# Nanobody design against a sigma-70 region 2 protein

The target is an RNA polymerase sigma-70 region 2 domain-containing protein, possibly just one domain of it. The site is mostly helical and mixes aromatic, aliphatic and polar side chains.

Target sequence: MQPLSQRVIHQKQSADQQAGLSGDELFLIALKTHDPATFKVLYKRYSAALYGNIIRRVRDEEKAKLILEQTFCEAWQSFSQFDQTKFRIFTWINQFALQNIKKSTS

Starting nanobody: EVQLVESGGGLVQPGGSLTLSCAASGFQVFMRAIAWYRQAPGKKRELVAAIDFLDDTDYMDSVKGRFTISRDNAKNSVYLQMNSLRAEDTAVYYCARRLTLSRPYGSWGQGTLVTVSS

Co-folded model of the target and the binder:
Amino acid sequence: MQPLSQRVIHQKQSADQQAGLSGDELFLIALKTHDPATFKVLYKRYSAALYGNIIRRVRDEEKAKLILEQTFCEAWQSFSQFDQTKFRIFTWINQFALQNIKKSTS
Amino acid sequence: EVQLVESGGGLVQPGGSLTLSCAASGFQVFMRAIAWYRQAPGKKRELVAAIDFLDDTDYMDSVKGRFTISRDNAKNSVYLQMNSLRAEDTAVYYCARRLTLSRPYGSWGQGTLVTVSS
Repeated sequence: MQPLSQRVIHQKQSADQQAGLSGDELFLIALKTHDPATFKVLYKRYSAALYGNIIRRVRDEEKAKLILEQTFCEAWQSFSQFDQTKFRIFTWINQFALQNIKKSTS
Repeated sequence: EVQLVESGGGLVQPGGSLTLSCAASGFQVFMRAIAWYRQAPGKKRELVAAIDFLDDTDYMDSVKGRFTISRDNAKNSVYLQMNSLRAEDTAVYYCARRLTLSRPYGSWGQGTLVTVSS
């Protein structure tokens, strides 16, 4: 099933009209509805820390960059499944990184 | 297996246009750094255009304003729209995942030949 490409529609509708939502709640709604601008903010916020976790394990800058790219791609594809009551967002993304590190060393 | 396959090359007159395609299999082009390179006979391969993880683009000076790189996630492809073609654009064109600014990931594909001639 292809991701929705109606980003203008998703950015403008339900989230903006729900009075009382915190900034964190609006951010998560935008991620779950595949807003590319919000995903760039997520990347900028967490990519350095995720890279640090990756490079310490693989010790190869080129491989670490590829793992980081794959990690965020998988997070993007899976955000509809993210449950903020069970995981912090960084911890959830890091699970993809750990999996990709294992794949790269097999 | 990870593959990028170039297509869309051909013979075109100066001032003409072509659209090159870079179709991916074995991975998704979504949020990948991908670039187009070219190699004219007897010359080194050179970077032409790039699209990064965040969809920021960059171009060699001689193609700025004439060439446009774009990504289509639904077709799992990257394109190079080439307008106002000149004889100097004649080359074999290659697409590749970028590992660094100047270095591709993996090996080169077969490429697609663009010939600009009267």

Numbering is sequential along each chain and follows no antibody scheme. All structures and outcomes here are computed from predicted interfaces, not measured. The starting nanobody cannot be placed reliably on the target.

1. L54→D in the binder's CDR2 and R103→K in CDR3 leave predicted binding essentially unchanged. One trades a hydrophobic side chain for an acid, and the other conserves a positive charge. The placement remains uncertain, so there are no contacts to interpret, and the starting design stays the running best.

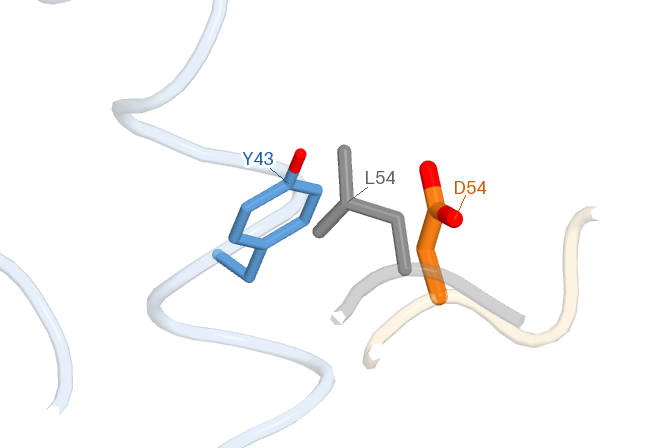
L54→D near target Y43, with the old binder laid onto the new pose (in close-ups, old side chains are gray, new ones orange and target residues blue). These views use one predicted model apiece and draw its polar contacts as dashes; the text follows the consensus of the predictions, so the two can differ.

2. F53→Y in CDR2 and T100→P in CDR3 give a better predicted binder. A defined pose emerges: binder Y53 lies against target F39, Y43 and E69 and hydrogen-bonds to Y43, while binder P100 meets target L66. The added hydroxyl may help, or proline may stiffen the loop, but their contributions cannot be separated. Both are carried forward.

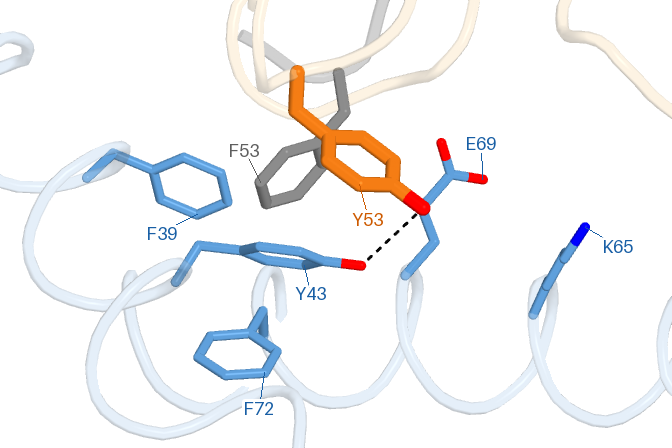
F53→Y among target F39, Y43, K65, E69 and F72.

3. With Y53→V and L54→I, both in CDR2, predicted binding is improved. Valine still touches target F39 and Y43 but gives up E69 and the hydrogen bond, while isoleucine keeps leucine's contacts with target K40, Y43 and K44. Binder R32 gains a salt bridge to target E69, perhaps because the smaller valine leaves that carboxylate more accessible. This candidate becomes the running best.

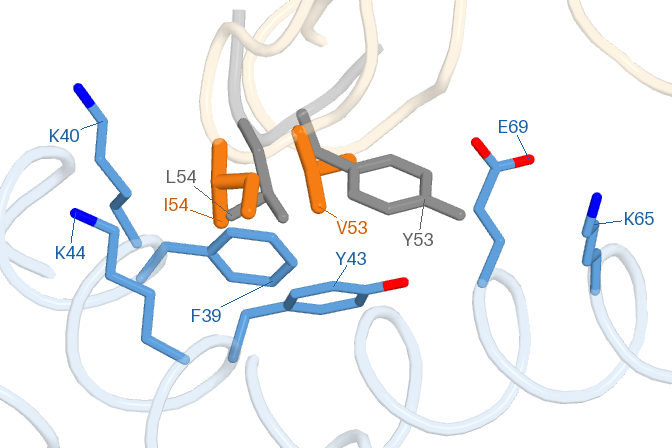
Y53→V and L54→I with target F39, K40, Y43, K44, K65 and E69.

4. V53→F in CDR2 with L99→E in CDR3 ranks far worse. Valine sits against target F39 and Y43 and leucine only grazes target L66, yet replacing them leaves no dependable pose. The bulkier ring, the new charge or both could be responsible, and neither is kept.

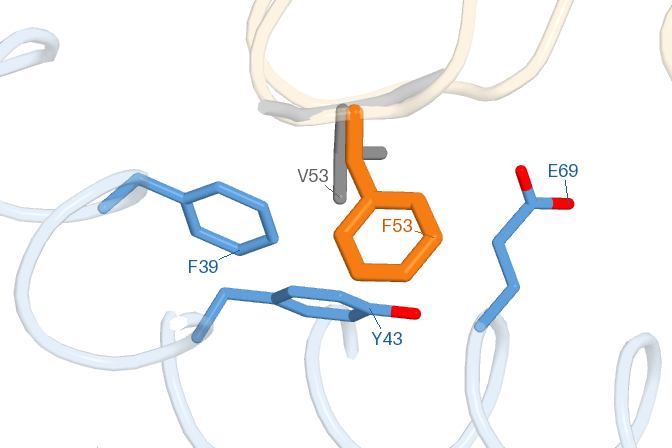
V53→F, laid onto the earlier design's pose, beside target F39, Y43 and E69.

5. I54→M in CDR2 ranks about the same. Methionine covers target K40, Y43 and K44 as isoleucine does, and adds a backbone hydrogen bond to K40 without evident benefit. The position seems to tolerate different aliphatic shapes. The running best retains I54.

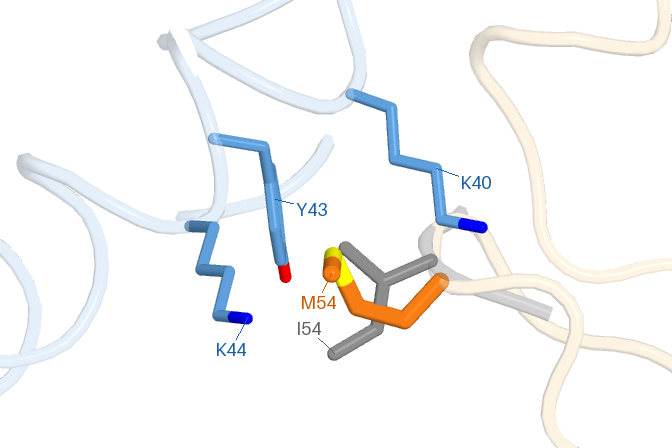
I54→M against target K40, Y43 and K44.

6. P104→E in CDR3 outperforms the running best in silico. Neither side chain holds a contact with the target, so the effect is probably indirect, perhaps through freeing the loop's backbone. In CDR1, binder Q28 gains hydrogen bonds to target W76 and the backbone of H34, and binder M31 exchanges target F39 for Q77. Binder R32 loses its packing and salt bridge with target E69. E104 is carried forward.

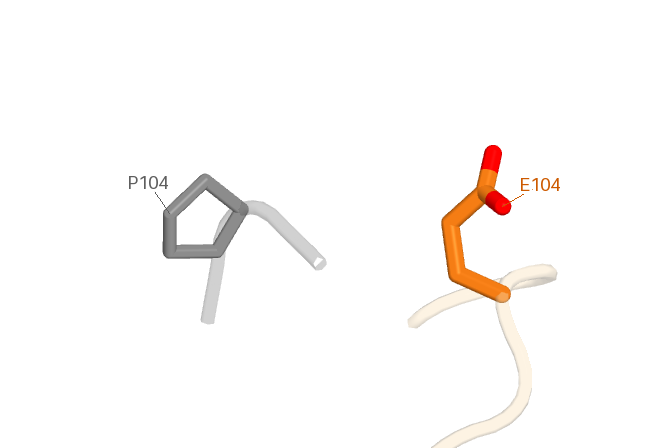
P104→E, with the old binder laid onto the new pose and no target residue near enough to draw.

7. Q28→F in CDR1 and V53→Y in CDR2 make a poorer predicted binder. Phenylalanine rests on target H34 and Q77 but cannot supply glutamine's hydrogen bonds. Tyrosine reaches beyond target F39 and Y43 to E69 and F72, while binder R98 stops packing against E69. The extra aromatic surface apparently fails to repay these losses, and the pair is dropped.

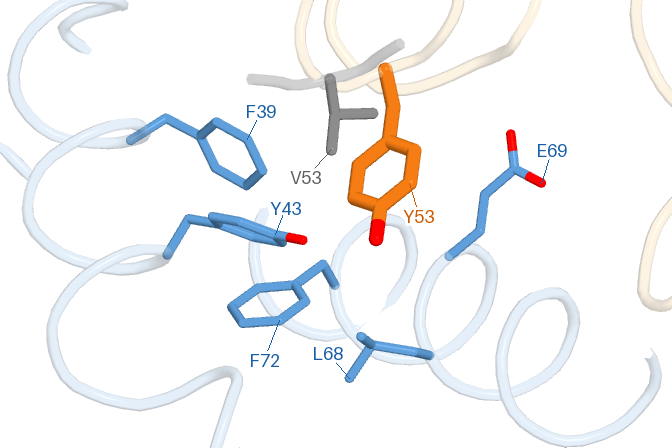
V53→Y among target F39, Y43, L68, E69 and F72.

8. Predicted binding is reduced by F30→V in CDR1 together with L101→H in CDR3. Valine retains target P36 and F39 but no longer reaches W76. Leucine lies among target I67, Q70, N100 and K103; histidine keeps only Q70, adding a backbone hydrogen bond there and a hydrogen bond to target E74. Lost nonpolar packing at either position could explain the decline. Neither replacement stays.

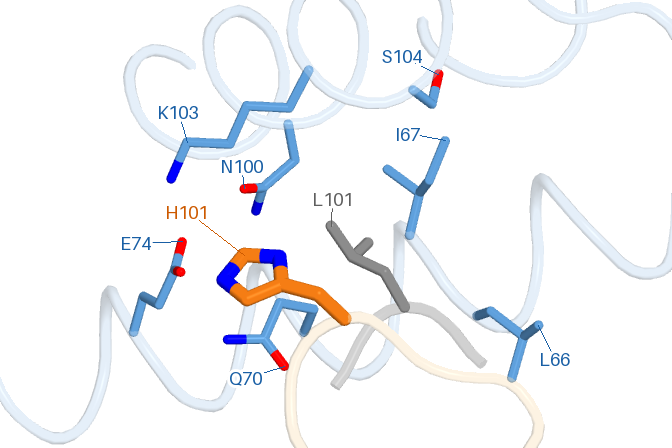
L101→H with target L66, I67, Q70, E74, N100, K103 and S104.

9. L101→W in CDR3 underperforms in silico. The indole keeps target I67, Q70 and N100 but misses K103, and binder Q28 loses its hydrogen bonds. Although binder I54 regains target K40 and K44, the rigid ring seems to seat the nanobody less favorably. Leucine remains.

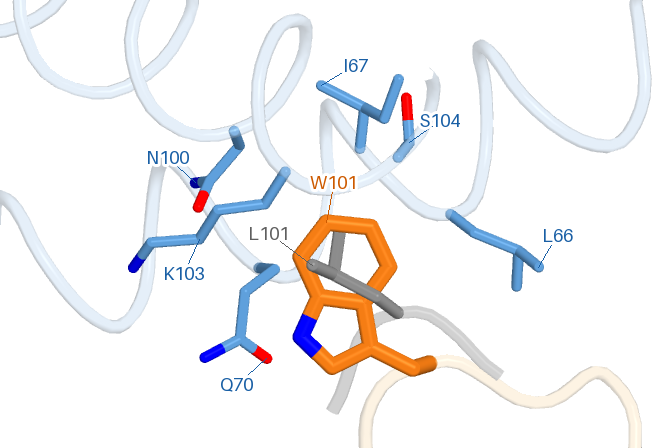
L101→W amid target L66, I67, Q70, N100, K103 and S104.

10. The candidate with Q28→L in CDR1 and R103→Y in CDR3 ranks worse. Leucine lacks the amide that bonds to target H34 and W76 and finds no lasting contact. Tyrosine settles on target L66, which arginine only brushes, while binder R98 loses packing against L66 and E69. Binder R32 recovers its salt bridge to target E69, apparently too little compensation. Both replacements are discarded.

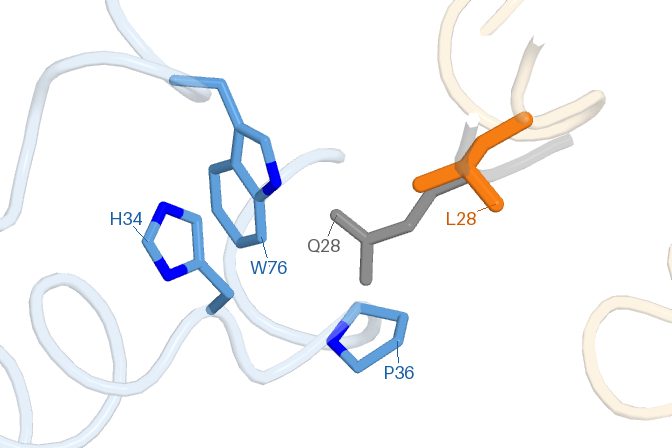
Q28→L near target H34, P36 and W76.

11. R32→T in CDR1 sharply reduces predicted binding. Arginine hydrogen-bonds to target Q70, whereas the short threonine makes no stable contact. The backbone hydrogen bond between binder A33 and target E69 disappears too, as do the bonds from binder Q28, suggesting that arginine helps position the whole loop. R32 stays.

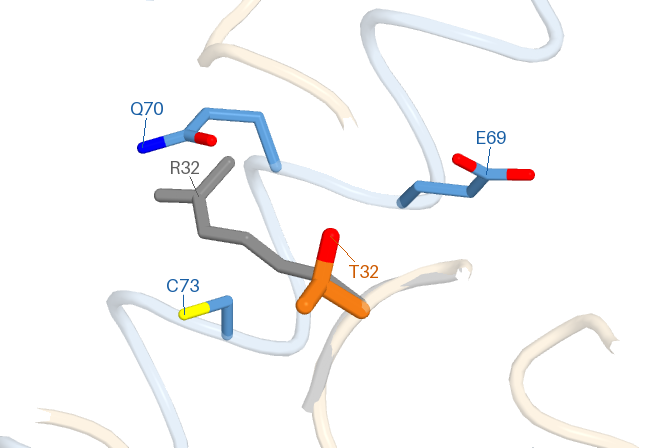
R32→T beside target E69, Q70 and C73.

12. D55→G in CDR2 leaves predicted binding about level. Removing the carboxylate ends a salt bridge with target K40, while binder R32, V53 and R103 pick up packing against target C73, E69 and E62, respectively. Either the bridge is worth little or these contacts offset it. The running best keeps D55.

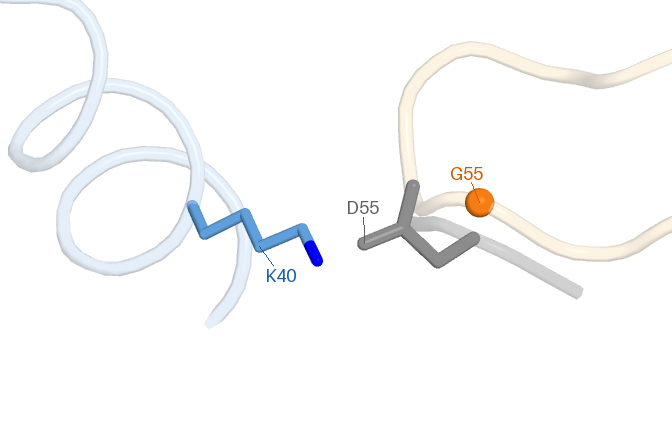
D55→G next to target K40.

13. A33→T in CDR1 plus L101→F in CDR3 yields a much poorer predicted binder. Threonine preserves the backbone hydrogen bond to target E69 and adds another bond to it. Phenylalanine, however, loses leucine's contact with target K103, and binder Q28's hydrogen bonds vanish, along with binder R98's packing against E69. This pair alone cannot apportion the damage, and neither is kept.

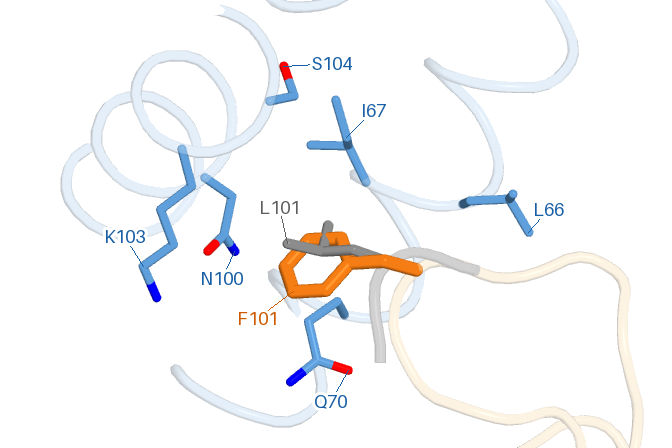
L101→F with target L66, I67, Q70, N100, K103 and S104.

14. F30→Y and R32→S, both in CDR1, underperform by a wide margin in silico. Tyrosine maintains the packing against target P36, F39 and W76 and adds a hydrogen bond to W76. Serine lets go of target Q70, and binder Q28 and A33 lose their hydrogen bonds. The resemblance to R32→T makes the missing arginine the likelier cause. The running best stands.

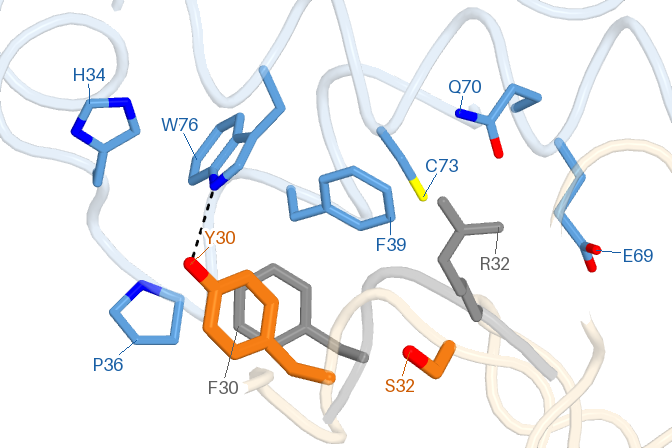
F30→Y and R32→S with target H34, P36, F39, E69, Q70, C73 and W76.

15. L101→F alone, in CDR3, ranks far worse. The ring touches target I67, Q70 and N100 but not K103, and the hydrogen bonds of binder Q28 and A33 are lost. This replacement could therefore account for candidate 13 by itself. Since the larger tryptophan costs less, shape probably matters more than bulk. Leucine is retained.

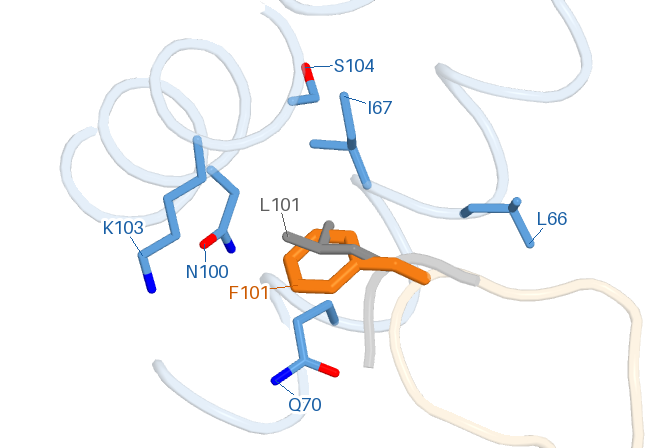
L101→F surrounded by target L66, I67, Q70, N100, K103 and S104.

16. With M31→K in CDR1 and I54→Y in CDR2, predicted binding is greatly reduced. Methionine lies across target C73, W76 and Q77 and isoleucine against target Y43, but the candidate has no trustworthy placement. A charge on that largely nonpolar patch may be costly, or the tyrosine may not fit. Neither is carried forward.

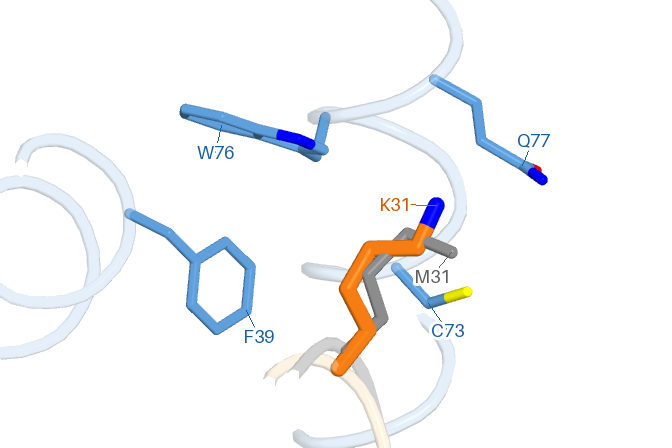
M31→K near target F39, C73, W76 and Q77.

The overall best is candidate 6, carrying F53→V, L54→I, T100→P and P104→E relative to the start. It is a far better predicted binder than the starting nanobody, although confidence in its modelled interface is only moderate.

Final nanobody: EVQLVESGGGLVQPGGSLTLSCAASGFQVFMRAIAWYRQAPGKKRELVAAIDVIDDTDYMDSVKGRFTISRDNAKNSVYLQMNSLRAEDTAVYYCARRLPLSREYGSWGQGTLVTVSS

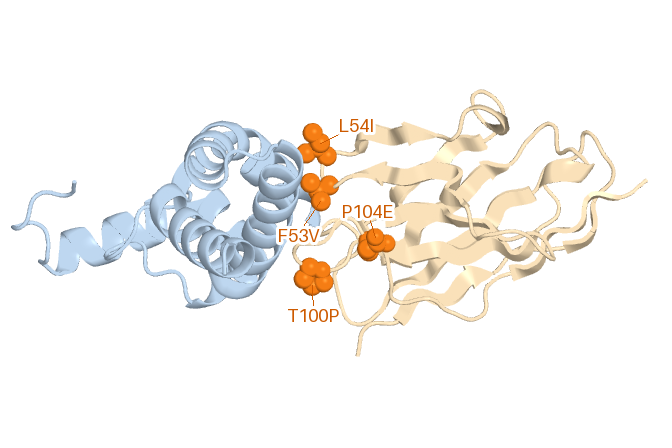
The final complex, with the target pale blue, the binder pale orange and side chains that differ from the start as orange spheres.

The predictions favor a binder that engages this site with all its CDRs. The clearest preferences, each backed by single replacements, are a long arginine at binder position 32, reaching target Q70, and an aliphatic leucine at 101, among target I67, Q70, N100 and K103. In CDR1 they also appear to favor an amide at 28 for target H34 and W76, and hydrophobic side chains at 30 and 31 around W76, though that evidence comes from paired replacements. Target E69 is held by binder A33, through a backbone hydrogen bond, and by a salt bridge from binder R98, which is never varied.

In CDR2, the favored design sets a compact valine at 53 against target F39 and Y43. Isoleucine or methionine serves at 54, and the acid at 55 looks dispensable. In CDR3, proline at 100 accompanies an improvement, and glutamate beats proline at 104 without any steady target contact.

The predictions disfavor short polar residues at binder position 32 and aromatic rings at 101, and less certainly hydrophobic residues at 28 or new charges at 31 and 99. They also argue against buying a local hydrogen bond or extra packing at the expense of CDR1's existing hydrogen bonds.